The target is YedF, a putative sulfur carrier protein from Salmonella typhi. The binder, a nanobody (VHH), addresses a site where strands, a helix and nearby loops meet. All structures and binding effects reported here, however plausible, are computed and have not been measured.

Target sequence: MKNIVPDYRLDMVGEPCPYPAVATLEAMPQLKKGEILEVVSDCPQSINNIPLDARNHGYTVLDIQQDGPTIRYLIQK

Starting nanobody sequence: EVKLVESGGGLVQPGGSLRLSCAASGFTDSPKLMGWYRQTPGKQRDLVADIKKIGLTRYGDSVKGRFTISRDNTKNTVYLQMNSLKPEDTAVYYCAASDDHDDDDLYWGQGTQVTVSS

Folding the sequences together gives this model.
């Protein structure tokens, strides 16, 4: 799979759940249509919350990659 | 009236560091977008970095890992910490800001010269 280059990064490492998901929902309306947000989180429940919230709001989850405790999400507006 | 005032430019040796600051006035609230562009003679202004009011960051490829953008919303001020400077970073650096979330209609500062010379 080719590397997807995000337009903006939201760094939520160190933030407890549910704050990474809350911040993601606040951020997505600020992107242009088609732009990609990279969200980085290390709270475990974000693997469930972030993709669900994104899909419920009509955003596309392009990728989820976990590296140890850190989870990286690519979400397209 | 919107006004952007840059500071912190100068002459530095390769591998050195500089910190740019830009204070914005004339916006009703904190600007929704603030950032830094740079320009060398004969070329377009290129994005160096920008940052949204809520902390979303974007960097140009040539500066990722070396430059860090930040902002203080209570002072309407954006900062650019430039580390590991290279001669190719030599340019006029412009502060930019917008009351919109995108970079289509930017207000500009007057620019500050950064020179990296061995």
């Amino acid at each position: 799979m080719k590397n997807i280059v995000p337009d903006y990064r939201l760094d939520m490492v160190g933030e407890p759940c549910p704050y990474p998901a809350v911040a993601t929902l606040e951020a997505m309306p600020q992107l242009k249509k088609g732009e990609i947000l990279e969200v980085v989180s290390d709270c475990p429940q974000s693997i469930n919350n972030i993709p669900l919230d994104a899909r419920n709001h009509g955003y596309t989850v392009l990728d989820i990659q976990q590296d140890g405790p850190t989870i990286r999400y690519l979400i397209q507006k | 009236e919107v006004k952007l005032v840059e500071s912190g430019g100068g002459l530095v040796q390769p591998g050195g560091s500089l910190r740019l600051s830009c204070a914005a006035s004339g916006f009703t609230d904190s600007p929704k977008l603030m950032g830094w562009y740079r320009q060398t003679p004969g070329k377009q202004r290129d994005l160096v970095a920008d940052i949204k009011k809520i902390g979303l960051t974007r960097y140009g490829d040539s500066v990722k890992g070396r430059f860090t953008i930040s902002r203080d919303n209570t002072k309407n001020t954006v900062y650019l910490q430039m580390n590991s400077l290279k001669p190719e970073d030599t340019a006029v650096y412009y502060c930019a800001a917008s009351d919109d979330h995108d970079d289509d209609d930017l207000y500009w500062g007057q620019g500050t010269q950064v020179t990296v010379s061995s």

Numbering is sequential along each chain and follows no antibody scheme. Target residues are always identified as such, and all others belong to the binder.

In the starting design, the first incumbent, CDR2 covers target Y8 and reaches the helix at target E26, A27 and Q30, while the T57 backbone hydrogen-bonds to that of target R9. In CDR3, H101 meets target Q30, and D102, D103 and D104 gather around target K32.

## Trial 1

The binder bearing H101->Y + D105->N is predicted to stick to the target about as well as the incumbent, which stays. Tyrosine still rests against target Q30 but lacks the histidine's hydrogen bond, and K52 loses its packing there. Position 105 has no stable target contact as either aspartate or asparagine.

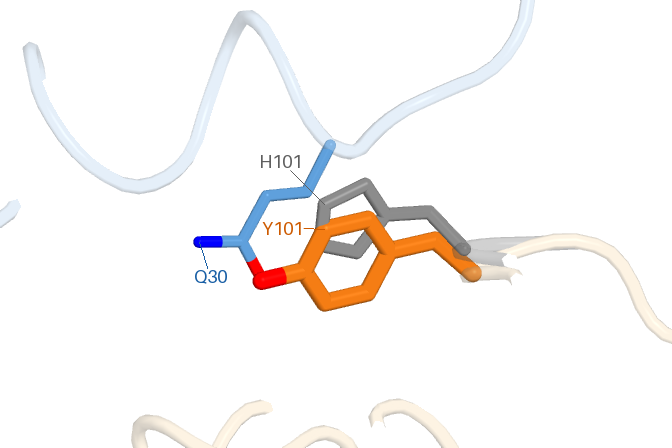
H101->Y beside target Q30, with the old side chain in gray, the new one in orange and the target in blue. Dashes in these pictures mark polar contacts in a single prediction; a bond that most other predictions lack is treated as absent in the text.

## Trial 2

For the H101->Y + D104->Y variant, the computed verdict is an impaired binder. Position 101 again loses its hydrogen bond to target Q30, and uncharged Y104 gives up the salt bridge to target K32 with nothing stable in its place. R58 also leaves target D7. The lost polar interactions are a plausible cost, although this trial cannot apportion it between the edits.

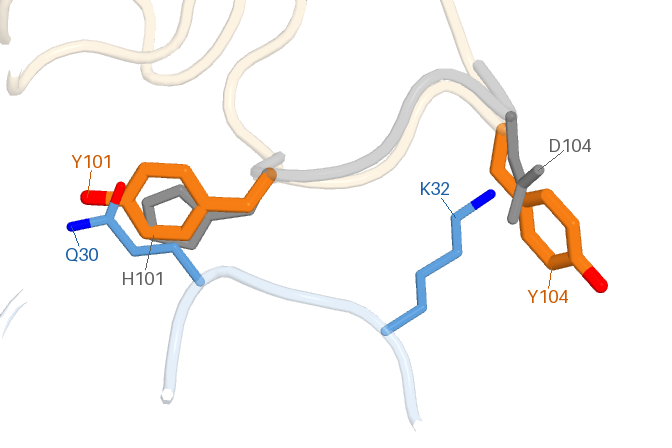
H101->Y + D104->Y with target Q30 and K32.

## Trial 3

The binder is modified through K53->E, and its predicted affinity holds steady. Neither lysine nor glutamate engages the target consistently, which may explain why reversing the charge is tolerated. Packing of K52 against target Q30 and of I54 against target E26 disappears without evident cost, as does the H101 hydrogen bond. The edit is not kept.

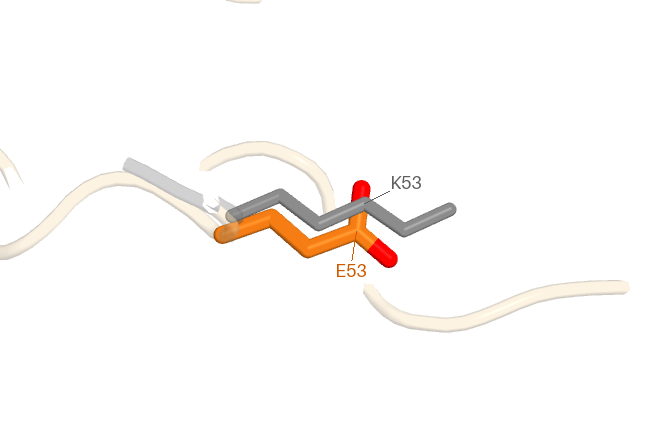
K53->E, with no target residue near enough to be drawn.

## Trial 4

The binder bearing D29->Y is expected to bind about as well as the incumbent, which is retained. This CDR1 position makes no lasting target contact before or after, so the aromatic ring apparently has no surface to bury. R58 loses contact with target D7, with little apparent consequence.

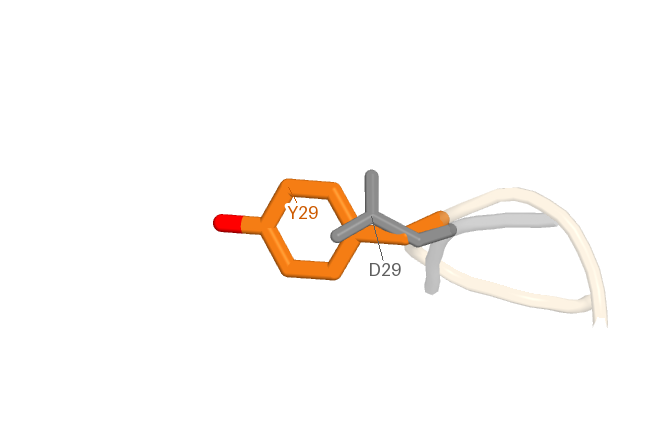
D29->Y, shown without target residues because none lies close enough.

## Trial 5

For G55->Y, the predicted verdict is a severely impaired binder. The CDR2 glycine only grazes target R9, yet with tyrosine the nanobody cannot be placed reliably on the target. Glycine fits tight spaces and allows backbone angles that other residues disfavor, so the ring may crowd the interface or distort the loop.

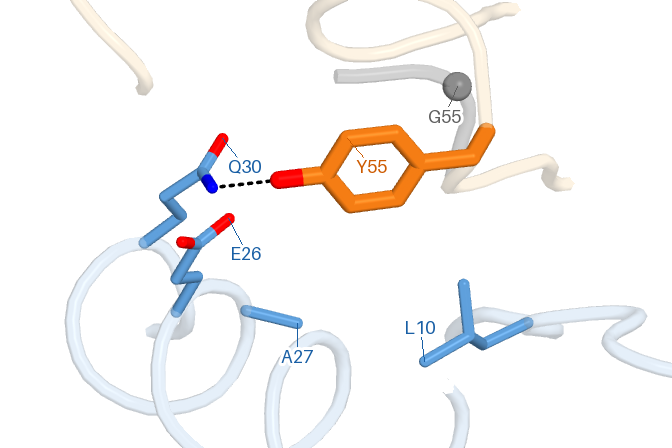
G55->Y with target L10, E26, A27 and Q30.

## Trial 6

With T57->V + R58->Q, modelled affinity falls sharply. In the incumbent, T57 pairs backbone to backbone with target R9, and R58 lies against target D7 and Y8. The variant has no dependable bound model, so its contacts are unknown. Valine removes a hydroxyl and glutamine removes a positive charge near the acidic target D7, and either change could contribute.

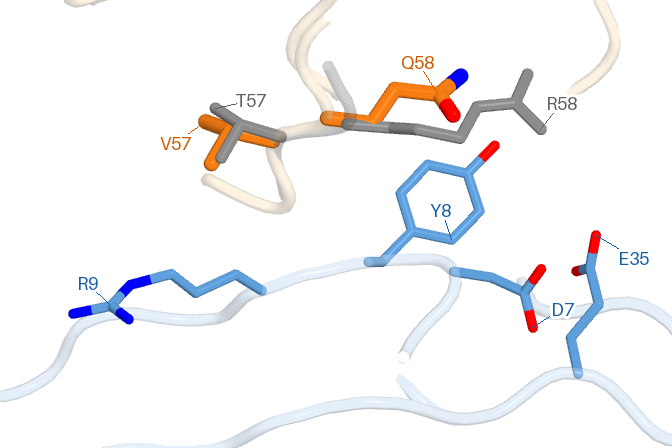
T57->V + R58->Q with target D7, Y8, R9 and E35.

## Trial 7

The binder bearing H101->Y alone is predicted to hold the target less well than the incumbent. Tyrosine keeps contact with target Q30 but loses the hydrogen bond. Also lost are K52 packing against target Q30, the R58 contact with target D7 and the D104 salt bridge to target K32, suggesting that the larger ring unsettles its surroundings. The neutral result in trial 1 hints that D105->N offsets the cost, by a route the contacts do not establish.

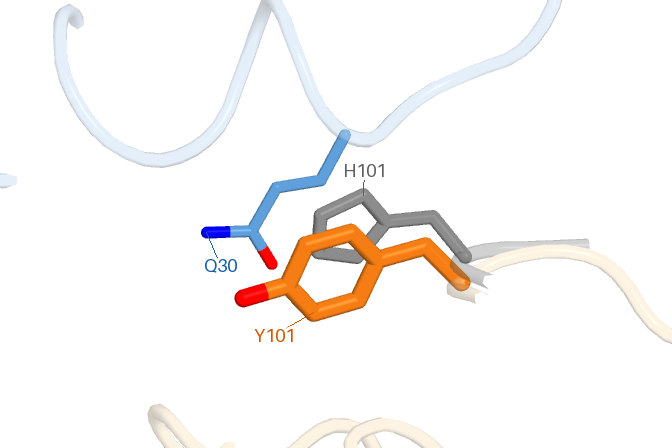
H101->Y next to target Q30.

## Trial 8

For T57->R + D104->E, the computed verdict is a much weaker binder. The backbone hydrogen bond from position 57 to target R9 survives, whereas E104 merely brushes target K32 and forms no salt bridge. Keeping the charge thus does not guarantee keeping the interaction. The bulky arginine may also be costly, but the edits are not separated and the contacts do not readily explain so large a drop.

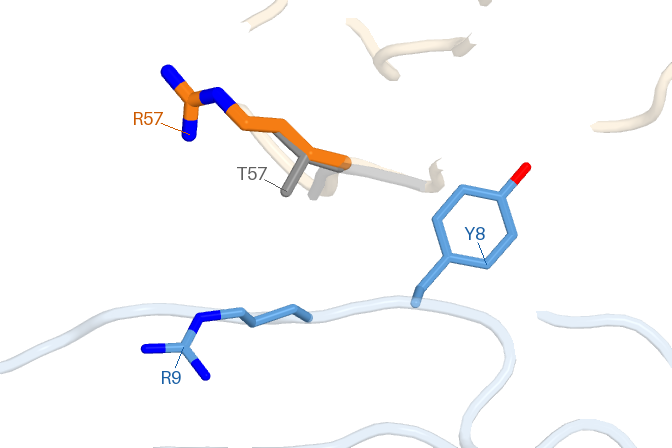
T57->R with target Y8 and R9.

## Trial 9

The edit R58->M is applied, and predicted affinity falls steeply. Arginine lies along target D7 and Y8, while the methionine variant yields no trustworthy binding geometry. Methionine is long but lacks the flat, charged, hydrogen-bonding guanidinium group. A need for that group would also fit the glutamine result in trial 6.

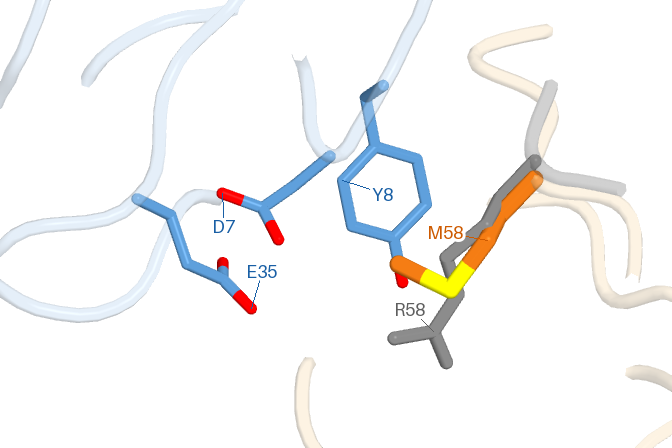
R58->M with target D7, Y8 and E35.

## Trial 10

The binder bearing I54->A + L56->A is predicted to stick better than the incumbent and replaces it. A54 still touches target E26 and A27, and a backbone hydrogen bond replaces the isoleucine's packing against target Q30. A56 keeps contact with target Y8 but no longer reaches target L10, A27 or L37.

T57 gains a further hydrogen bond to the backbone of target R9. The improvement comes despite losing the R58 contact with target D7, the H101 hydrogen bond to target Q30 and the D104 salt bridge to target K32. Smaller side chains plausibly let the CDR2 backbone settle closer to the target.

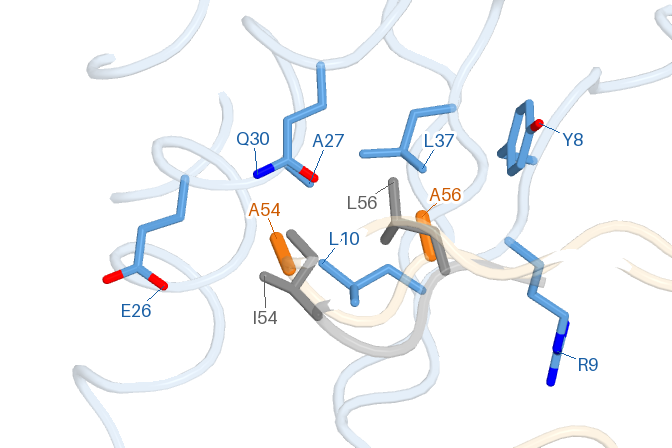
I54->A + L56->A with target Y8, R9, L10, E26, A27, Q30 and L37.

## Trial 11

For A56->F + H101->F, the modelled verdict is a greatly impaired binder. In the incumbent, A56 sits against target Y8 and H101 against target Q30, but the variant cannot be positioned with confidence. Phenylalanine may overfill the space at 56, and it removes polarity at 101. Neither edit can be blamed alone.

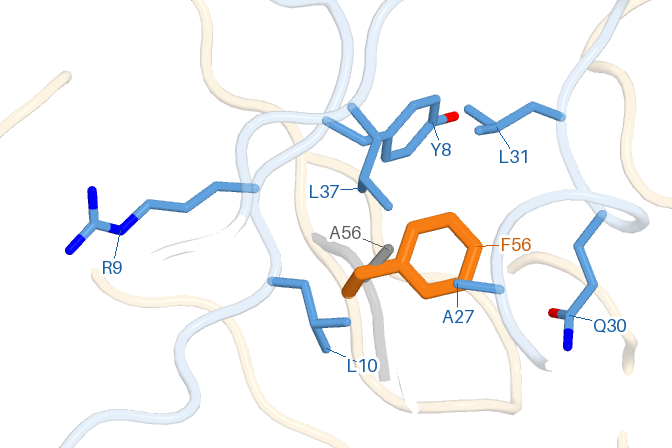
A56->F among target residues including Y8, L10, A27, L31 and L37.

## Trial 12

The binder is altered through L33->W, and its computed affinity falls. Both leucine and tryptophan make only glancing contact with target Y8 from this CDR1 position. The contacts do not explain the loss, though the large indole might disturb neighboring binder residues.

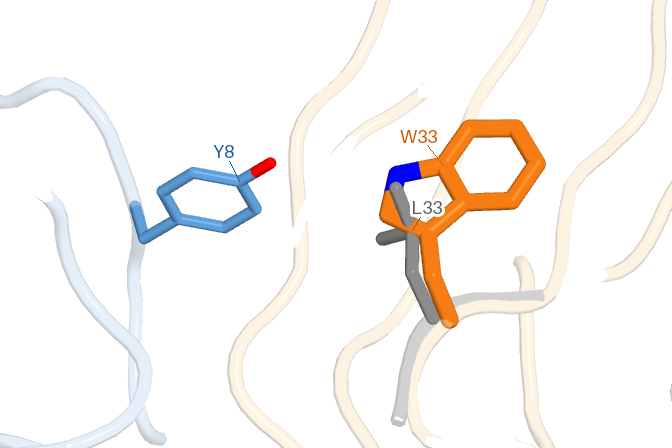
L33->W beside target Y8.

## Trial 13

The binder bearing D29->G + K53->L is expected to bind about as well as the incumbent, and neither edit is carried forward. Position 29 remains out of stable contact. Position 53 now hydrogen-bonds to target Q30 through its backbone, which leucine offers just as lysine does.

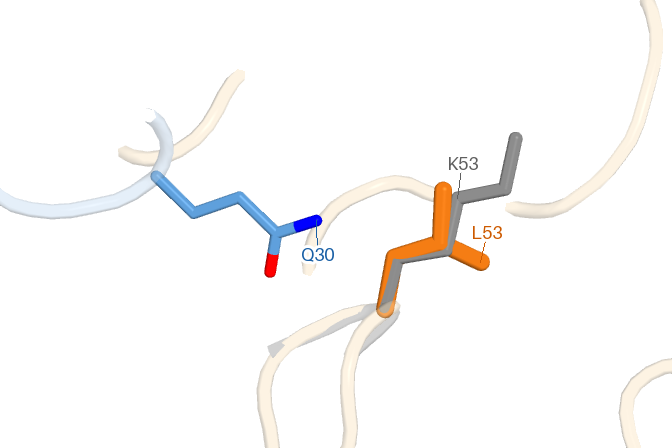
K53->L beside target Q30.

## Trial 14

For K53->D, the predicted verdict is a slightly improved binder, which becomes the incumbent. The hydrogen bond to target Q30 passes from the backbone to the aspartate side chain, whose carboxylate suits a glutamine amide. Glutamate brings no gain in trial 3, so reach may matter more than charge alone, although that trial has the bulkier CDR2.

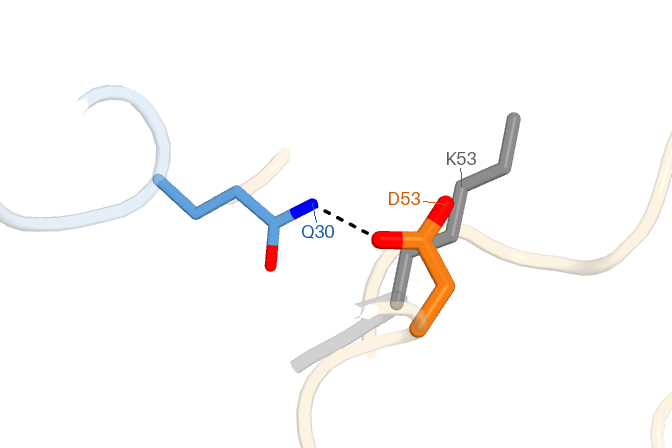
K53->D beside target Q30.

## Trial 15

With K52->H, modelled affinity rises slightly, and the variant becomes the incumbent. Like lysine, histidine lies against target Y8 and Q30, but it hydrogen-bonds to target Y8 instead of the backbone of target Q30. D102 also gains a salt bridge to target K32. A compact polar ring may fit beside the target tyrosine better than a flexible chain does.

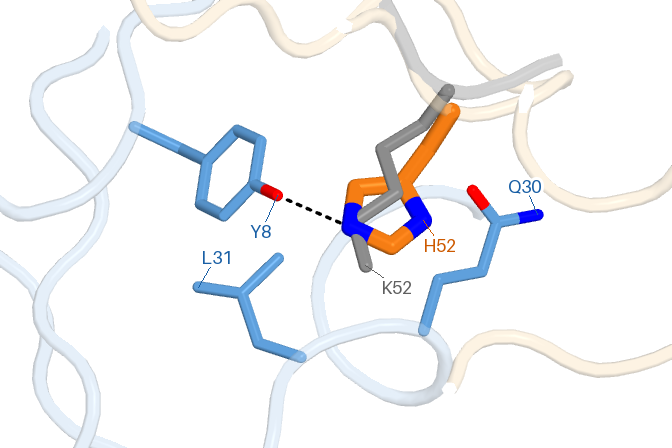
K52->H with target Y8, Q30 and L31.

## Trial 16

The binder bearing D103->Y is predicted to bind less well than the incumbent. Tyrosine leans on target Y8 and K32, and both it and H101 gain hydrogen bonds to the backbone of target Q30. However, the salt bridges from D102 and D103 to target K32 vanish, along with the added T57 hydrogen bond to target R9. The new contacts apparently do not repay these losses.

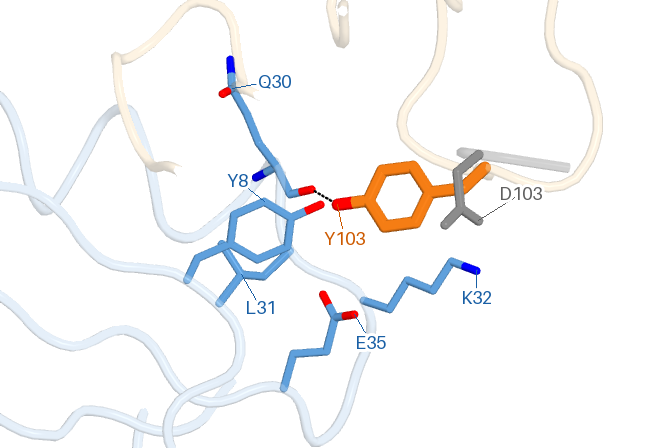
D103->Y with target Y8, Q30, L31, K32 and E35.

## Trial 17

For A54->L, the computed verdict is a severely impaired binder. Leucine touches target E26 and Q30 but loses the alanine's contact with target A27 and its backbone hydrogen bond to target Q30. A restored salt bridge between D104 and target K32 does not compensate. The larger side chain probably holds the loop away from the target helix.

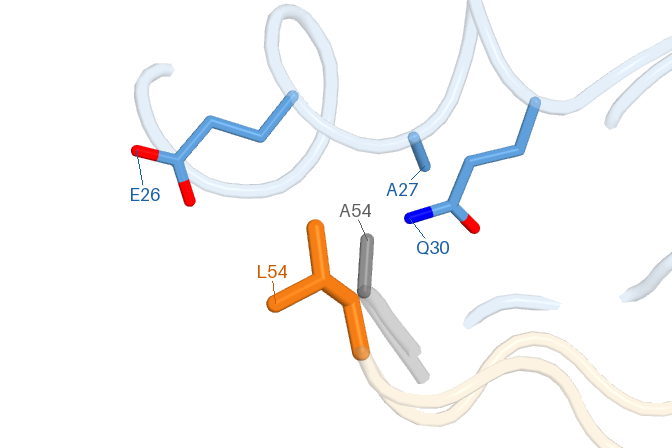
A54->L with target E26, A27 and Q30.

## Trial 18

The binder is modified through A56->L, and its predicted affinity falls. Leucine reaches beyond target Y8 to target A27, L31 and L37. In exchange, A54 leaves target A27, T57 loses its added hydrogen bond to target R9, and D102 loses its salt bridge to target K32. This reversal isolates position 56 and suggests that bulk there compromises the fit elsewhere, even while adding hydrophobic contact.

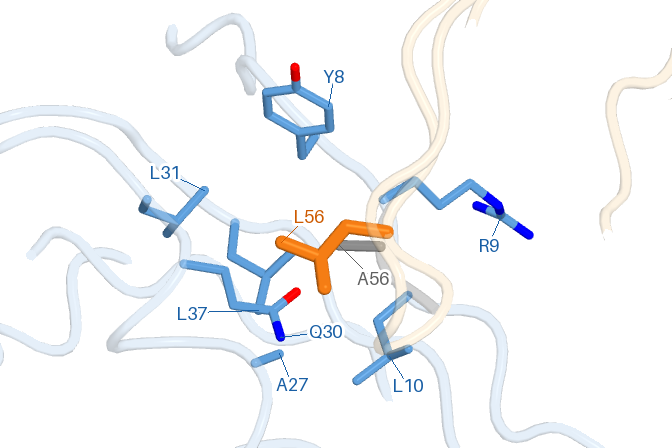
A56->L among target residues including Y8, R9, A27, L31 and L37.

## The best design and what the target favors

The best design is the incumbent from trial 15, which carries K52->H + K53->D + I54->A + L56->A. It is predicted to bind far better than the start, and its interface is modelled with confidence.

Final nanobody sequence: EVKLVESGGGLVQPGGSLRLSCAASGFTDSPKLMGWYRQTPGKQRDLVADIHDAGATRYGDSVKGRFTISRDNTKNTVYLQMNSLKPEDTAVYYCAASDDHDDDDLYWGQGTQVTVSS

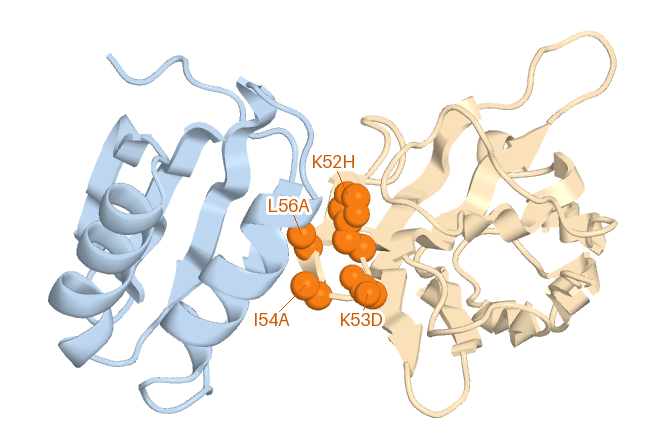
The final complex, with the target in pale blue, the binder in pale orange and the side chains that differ from the start as orange spheres.

The predictions favor a close-fitting CDR2 built around target Y8, which D50, H52 and R58 each engage through both packing and hydrogen bonding. T57 holds the backbone of target R9, and D53 hydrogen-bonds to target Q30. Histidine at 52 and aspartate at 53 bring slight predicted gains, while the stronger preferences are for arginine at 58 and small residues at 54 to 56: alanine, glycine and alanine. In CDR3, the predictions favor histidine at 101 against target Q30 and aspartates at 102 and 103 paired with target K32. Position 29 tolerates the residues tried.

The changes to avoid, on these predictions, are bulk at 54 to 56, replacement of R58, tryptophan at 33, and large aromatic side chains at 101 or 103. At this site, a larger side chain that gains contacts of its own can cost its neighbors the hydrogen bonds and salt bridges that appear to matter more.